Substitutions in a nanobody against an Lrp/AsnC ligand binding domain-containing protein

Target, an Lrp/AsnC ligand binding domain-containing protein from Actinomycetes: MARLDPRLTDDAASGTEDLAGPDLRAVIDPEALGRGLEVLIDVEIYAQDRRSFEEFEDTVASYDEVIEFRRMYGRPDYFIRVDVADHAAYEAFLTGRLSGLPAVLRLESHLTMKKIKTGP

Starting nanobody, numbered sequentially along its chain: QLQLVESGGGLVQAGGSLRLSCTASGSAAAMGWFRQGPGKEREFVASIVWSSGSTYYADSVKGRFTISRDNAKNTLYLQMNSLKSEDTAVYYCAAKTWSGGTLTLDHWGKGTRVTVSS

Predicted complex (target, then binder):
Amino acid sequence: MARLDPRLTDDAASGTEDLAGPDLRAVIDPEALGRGLEVLIDVEIYAQDRRSFEEFEDTVASYDEVIEFRRMYGRPDYFIRVDVADHAAYEAFLTGRLSGLPAVLRLESHLTMKKIKTGP
Amino acid sequence: QLQLVESGGGLVQAGGSLRLSCTASGSAAAMGWFRQGPGKEREFVASIVWSSGSTYYADSVKGRFTISRDNAKNTLYLQMNSLKSEDTAVYYCAAKTWSGGTLTLDHWGKGTRVTVSS
Repeated sequence: MARLDPRLTDDAASGTEDLAGPDLRAVIDPEALGRGLEVLIDVEIYAQDRRSFEEFEDTVASYDEVIEFRRMYGRPDYFIRVDVADHAAYEAFLTGRLSGLPAVLRLESHLTMKKIKTGP
Repeated sequence: QLQLVESGGGLVQAGGSLRLSCTASGSAAAMGWFRQGPGKEREFVASIVWSSGSTYYADSVKGRFTISRDNAKNTLYLQMNSLKSEDTAVYYCAAKTWSGGTLTLDHWGKGTRVTVSS
């Protein structure tokens, strides 16, 4: 029933210490930064003009939790990938930042069960 | 089901003020006001996140309209000042609610009519 479980788990124990310097080839493991929970979010918006689109995009792009943000052809209108520490952190992000944005008509969260193949 | 009942609409002269109210029968994640003028599509006016009190406004109403809430009465308000003829519309209260992990703008009141005369 509920997709967001407020119970906390300690999932910050894993990760890597590979901190990127001037060599940008290194990718930092989100778990090493205490962000071991990935949530994929489909968003449908209600917007009437270019400024409303731009305000939504700029606002969401400004959030540190947001790792990937795309405007889509077809459905959904936007795809968002966030990395957060746990379910409680996701609930706080969702309710405090995303759910109240005026453009948001519908959003749906999808927790990653398993990463089978990922890009670089 | 969540029910939303608006009140406070009426006829007002340009430059005047009016206060709309919307009473909710239950809880919502966010509530707000939309309006639909003659021959126009429904448009966003203002919203408030219920838990935090954060507010958002359409550019056309910033500085003139103020949205607020009374948590104890489960009531949403829209104070409309410096009204213009283009503010003439049916004003709808709306709410975003959670169902099965999905947040949707899916509850609407019946609307209250505001007419601004010159």

All structures and binding outcomes here were computed predictions, not measurements.

The first mutant added G101D and L105F to the starting nanobody, the initial template, and ranked worse. Binder Gly101 had only grazed target Leu107, Glu108 and Ser109, while binder Leu105 had met target Leu105 through both packing and a backbone hydrogen bond. The mutant had no reliable pose, so the effects of the new charge and the larger ring could not be traced.

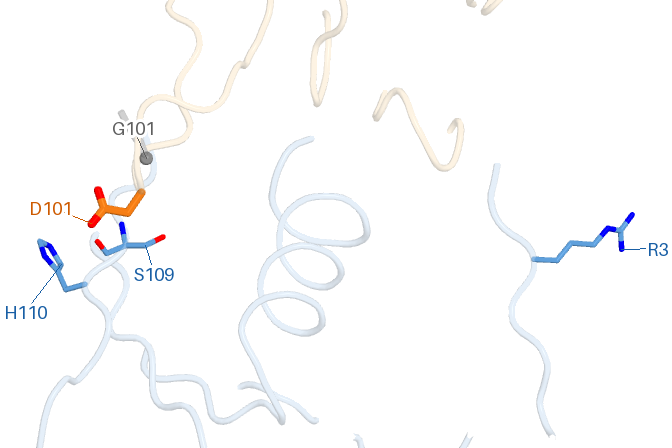
G101D near target Arg3, Ser109 and His110, with the old side chain gray, the new one orange and target residues blue. Throughout, dashed lines are the polar contacts of just the one model drawn; the text goes by what most predictions agree on, which may be fewer bonds.

Pairing G101D with L103Y also ranked worse than the template. Binder Leu103 had rested against target Ser99 and hydrogen-bonded, backbone to backbone, with target Leu107. A tyrosine may have crowded that pairing, but the new placement was uncertain and the aspartate could equally have been responsible.

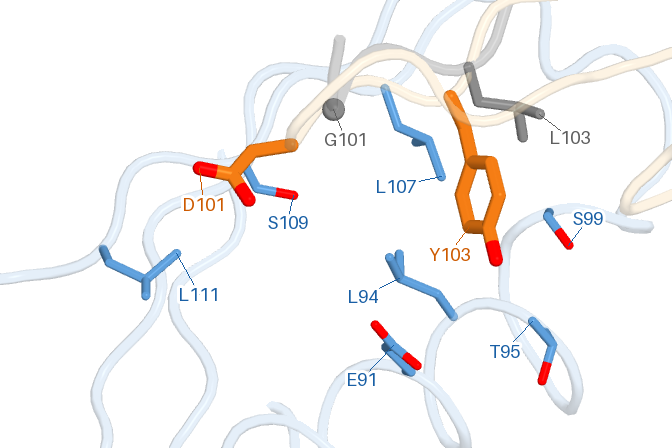
L103Y and G101D, with target residues including Leu94, Ser99, Leu107 and Ser109.

The L103Y, L105P mutant was predicted to bind worse. The two binder leucines had paired their backbones with target Leu107 and Leu105, along a strand. Proline lacks an amide hydrogen and restricts the backbone, so it plausibly disturbed this arrangement, although no dependable pose showed it.

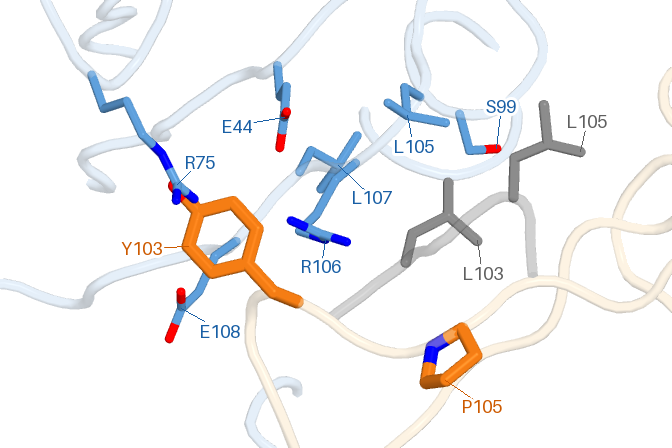
L103Y and L105P laid onto the template's pose, near target Ser99, Leu105, Arg106 and Leu107.

With S47T and T104F, the nanobody ranked worse. Binder Ser47 had lightly brushed target Gly100 and Pro102, as binder Thr104 had target Leu105 and Arg106. Such faint contacts did not explain the result, and the mutant could not be placed with confidence.

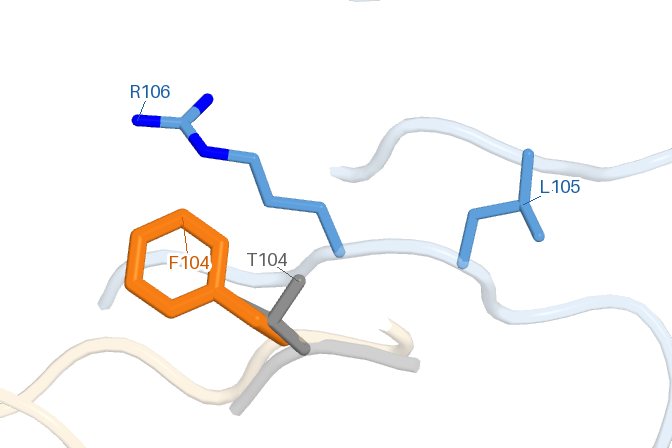
T104F beside target Leu105 and Arg106.

L103M with T104Q ranked about the same, and the template stayed. The flexible binder Met103 kept the backbone bond to target Leu107 and the packing on target Ser99, and now packed against Leu107 too. Binder Gln104 lay along target Arg106 and hydrogen-bonded to it. Elsewhere, binder Glu41 gained a hydrogen bond to target Gln48, while binder Phe34 lost contact with target Tyr46. The added contacts brought no net benefit.

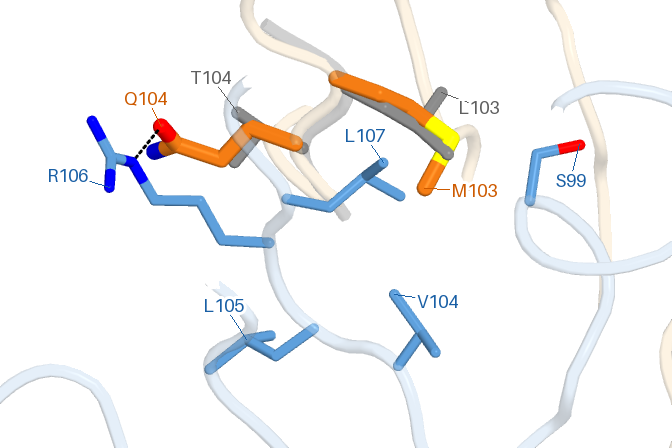
L103M and T104Q with target Ser99, Arg106 and Leu107.

Predicted binding was worse for L103F with L105Y. Aromatic rings replaced the binder leucines that had lain against target Ser99 and Leu105, and no trustworthy pose emerged. Since methionine had been tolerated at binder position 103, rigid bulk beside the paired backbones was a possible cause.

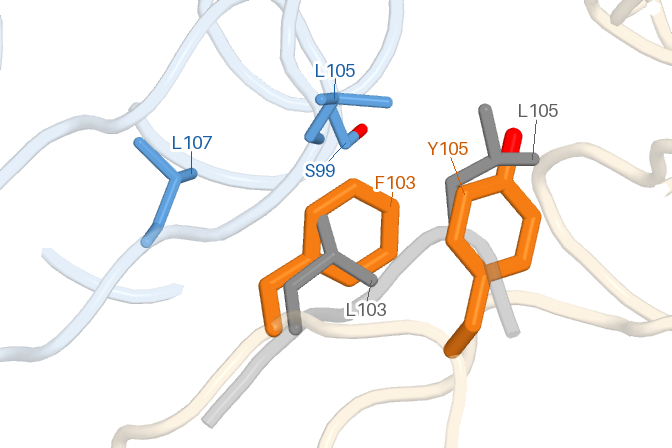
L103F and L105Y with target Ser99, Leu105 and Leu107.

A mutant carrying K96W and T102D ranked worse. Binder Lys96 had hydrogen-bonded to the backbone of target Ser99, Leu101 and Val104, and binder Thr102 had packed on target Arg106. A lysine ammonium group can satisfy several carbonyls at once, which tryptophan cannot. That loss may have outweighed any attraction between aspartate and arginine, though the new contacts were unresolved.

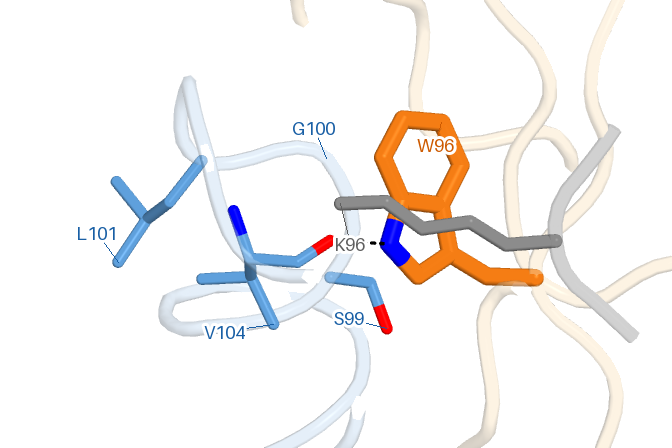
K96W with target Ser99, Gly100, Leu101 and Val104.

Y56R together with L105A was predicted to bind worse. Binder Tyr56 had covered the target loop of Gly100, Leu101 and Pro102. Arginine brought charge to a position facing an uncharged surface, and alanine removed most of the side chain that had touched target Leu105. Either could have mattered, and the pose was too uncertain to say.

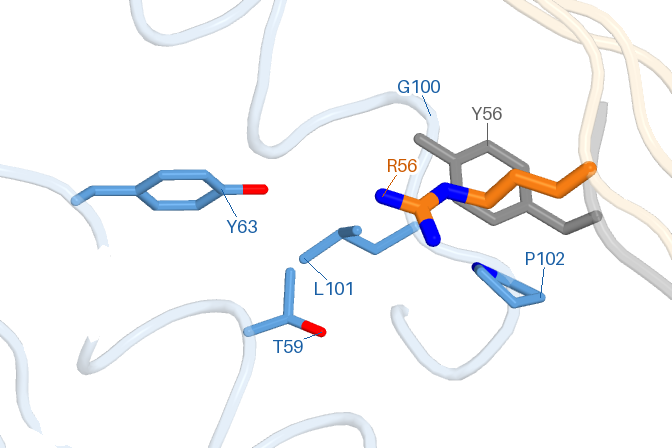
Y56R near target Tyr63, Gly100, Leu101 and Pro102.

Next came S47M and K96I, which ranked worse and gave no convincing pose. Isoleucine has no side-chain donor to replace the bonds from binder Lys96 to the target backbone. This again suggested a role for the lysine, although a long methionine near target Gly100 and Pro102 might also have interfered.

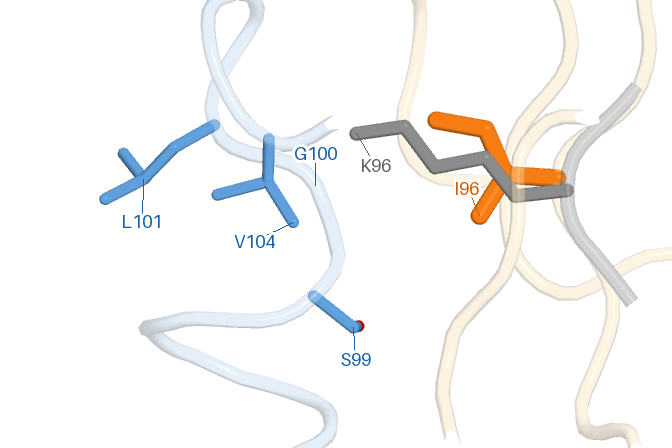
K96I laid onto the template's pose, with target Ser99, Gly100, Leu101 and Val104.

The combination of Y56V and G100L ranked worse. Valine offered less surface than tyrosine for the target loop, and leucine replaced a flexible binder glycine that had scarcely reached target Arg3. Without a reliable placement, lost packing and a constrained binder loop were both possible explanations.

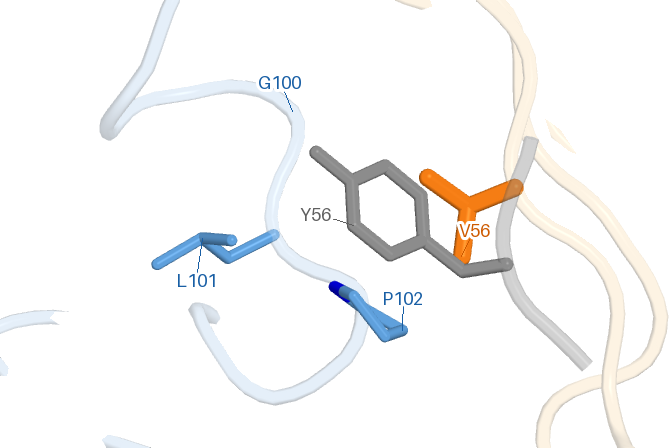
Y56V with target Gly100, Leu101 and Pro102.

V49N plus Y56I was likewise predicted to bind worse. Binder Val49 and Tyr56 had both leaned on target Gly100, whose lack of a side chain permits close approach. Making one polar and the other branched may have loosened this shared patch, but the mutant's contacts could not be established.

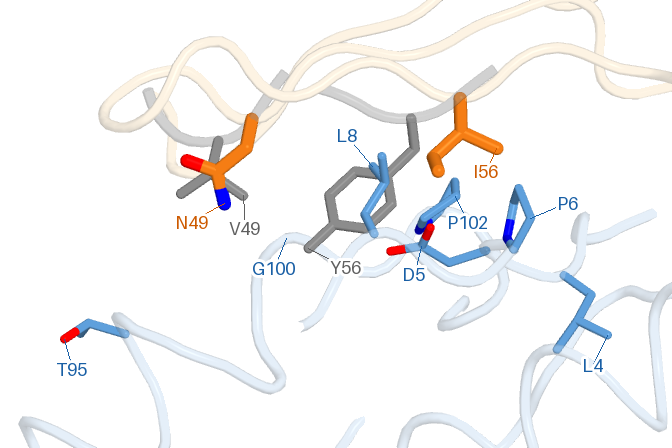
Y56I and V49N, with target residues including Thr95, Gly100 and Pro102.

The nanobody ranked worse with Y56S and T104D, and its position on the target was uncertain. Serine was probably too short to cover the target loop as binder Tyr56 had. The aspartate replaced a threonine near target Arg106, but any charge attraction was evidently insufficient to carry the pair.

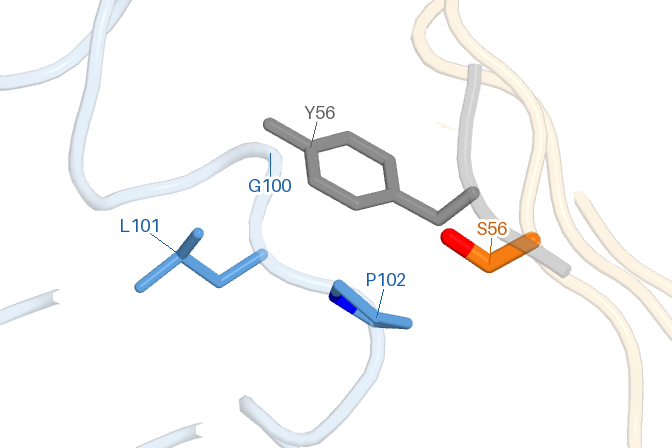
Y56S beside target Gly100, Leu101 and Pro102.

A30T with T102V ranked far better and became the template. Binder Val102 kept the threonine's packing on target Arg106 and also reached Glu108. Valine resembles threonine with a methyl in place of the hydroxyl, which may have suited the aliphatic stems of these charged residues. Binder Thr30 grazed target Ser99 and Gly100, where alanine had grazed only Gly100. These were small contact changes for so large a gain, and neither substitution could be credited alone.

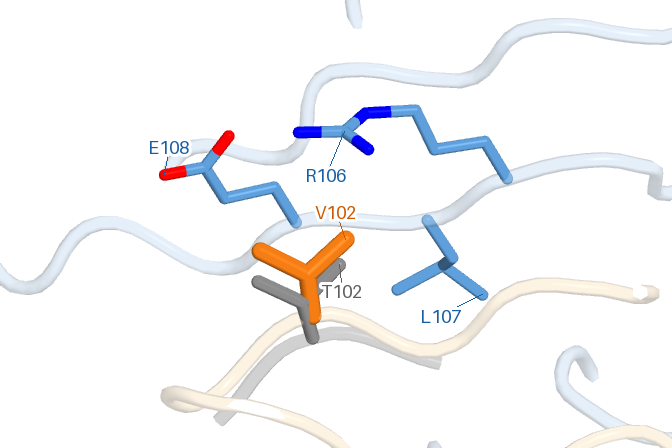
T102V with target Arg106, Leu107 and Glu108.

On that template, Y56T and W98L were predicted to bind better, and both were carried forward. Binder Leu98 packed on target helix residue Leu94, as tryptophan had. Binder Thr56 retained only Pro102 of the target loop, and binder Phe34 lost target Tyr46. However, binder Thr30 now hydrogen-bonded to the side chain and backbone of target Ser99, and binder Gly101 gained a backbone bond with target Ser109. The smaller side chains may have let the nanobody settle differently, making up for the lost packing.

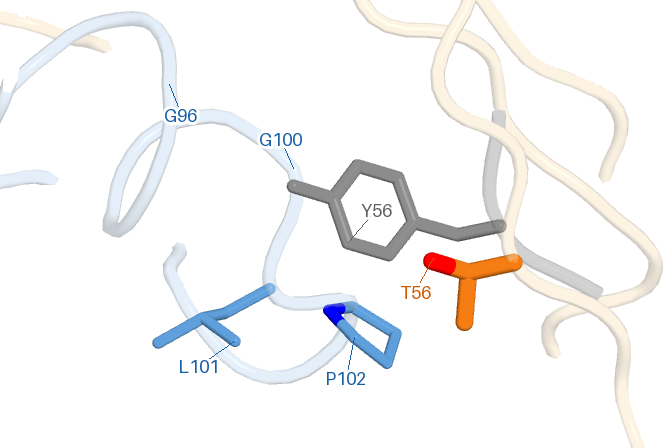
Y56T with target Gly96, Gly100, Leu101 and Pro102.

V102S with L105I ranked far worse than this template and yielded no credible pose. Serine removed the nonpolar surface that binder Val102 had presented to target Arg106 and Glu108. Isoleucine preserved hydrophobicity at binder position 105 but branched closer to the backbone, which may have hindered pairing with target Leu105.

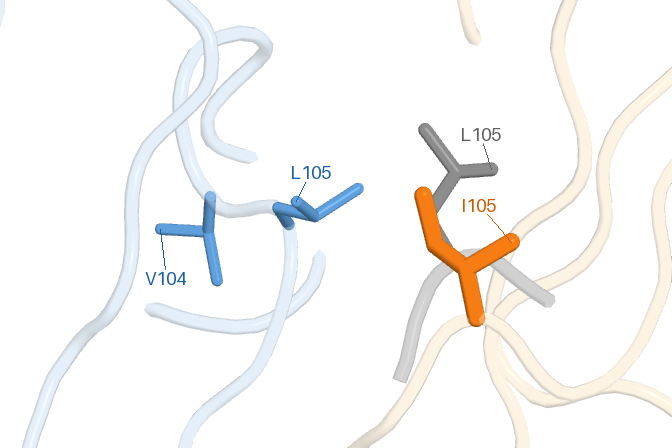
L105I beside target Val104 and Leu105.

The T56Y, G101F mutant ranked better and took over as the template. The restored binder Tyr56 again covered target Gly100, Leu101 and Pro102, and binder Phe34 regained target Tyr46. Binder Phe101 kept the glycine's hydrogen bonding with target Ser109 while adding packing on target Tyr90, Ser109 and Leu111. This largely hydrophobic patch plausibly suited a ring more than the aspartate tried earlier, though the ring's effect could not be separated from that of Tyr56.

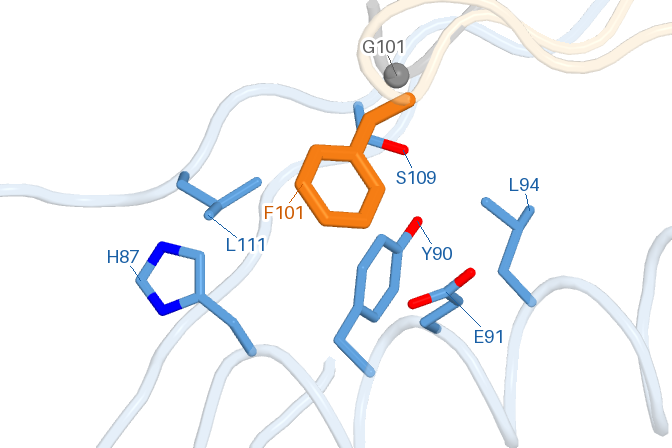
G101F among target His87, Tyr90, Leu94, Ser109 and Leu111.

Predicted binding was far worse after T30Y and Y56L. Binder Tyr30 packed against target Ser99 and Gly100 but lacked the threonine's hydrogen bonds to Ser99, perhaps because its hydroxyl sat too far out. Binder Leu56 touched only target Pro102. The same reduced contact had been tolerated in the Thr56 mutant, which cast suspicion on position 30 without isolating it.

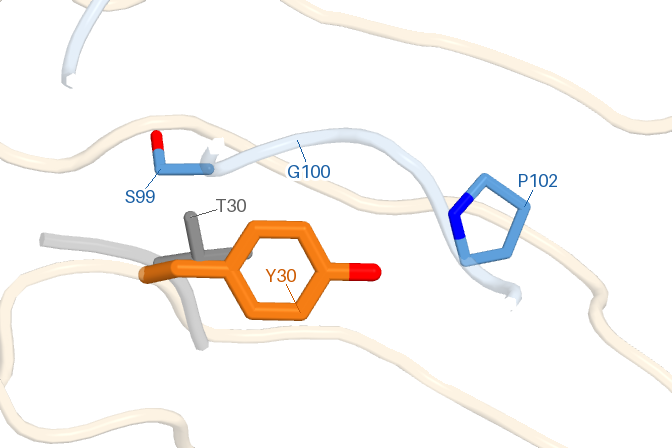
T30Y with target Ser99, Gly100 and Pro102.

L98S and L105V together ranked far worse, leaving the template unchanged. Serine replaced the binder's hydrophobic partner for target Leu94, and valine shortened the side chain facing target Leu105. Lost nonpolar packing was a reasonable inference, although the mutant could not be reliably positioned.

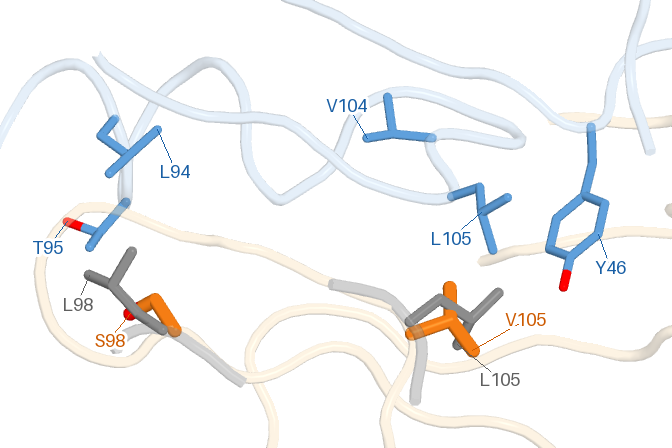
L105V and L98S, with target residues including Leu94, Val104 and Leu105.

The best design overall was the template left by T56Y and G101F, which differed from the start by A30T, W98L, G101F and T102V. It ranked far better than the starting nanobody, and its interface was predicted with moderate confidence.

Final nanobody: QLQLVESGGGLVQAGGSLRLSCTASGSAATMGWFRQGPGKEREFVASIVWSSGSTYYADSVKGRFTISRDNAKNTLYLQMNSLKSEDTAVYYCAAKTLSGFVLTLDHWGKGTRVTVSS

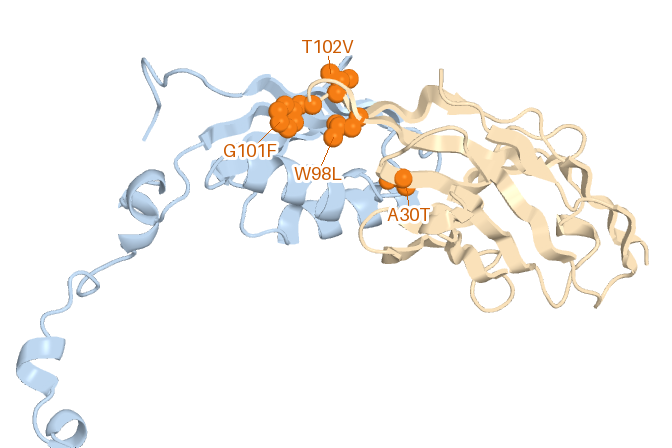
The final complex, with the target pale blue, the binder pale orange and side chains that differ from the start as orange spheres.

The predictions favored a binder whose residues 101, 103 and 105 paired their backbones with target Ser109, Leu107 and Leu105, supported by nonpolar side chains. These were an aromatic ring at binder 101 for target Tyr90 and Leu111, valine at 102 for target Arg106 and Glu108, leucine or methionine at 103, leucine at 105, and leucine at 98 for target Leu94. Around target Ser99 to Pro102, they favored a small hydrogen-bonding residue at binder 30, lysine at 96 for the backbone carbonyls, and tyrosine at 56, where threonine was also tolerated. Binder Phe34 and Phe44 packed on target Tyr46 and Pro102, and binder Asp59 formed a salt bridge with target Arg51 while lying near the like-charged Glu55, but these positions were never varied.

The predictions disfavored mutants with aspartate at binder 101, 102 or 104, serine at 98 or 102, rings at 30, 103 or 104, any tested replacement of Lys96 or Leu105, and most replacements of Tyr56. Because substitutions always came in pairs, each of these single-position preferences remained an inference.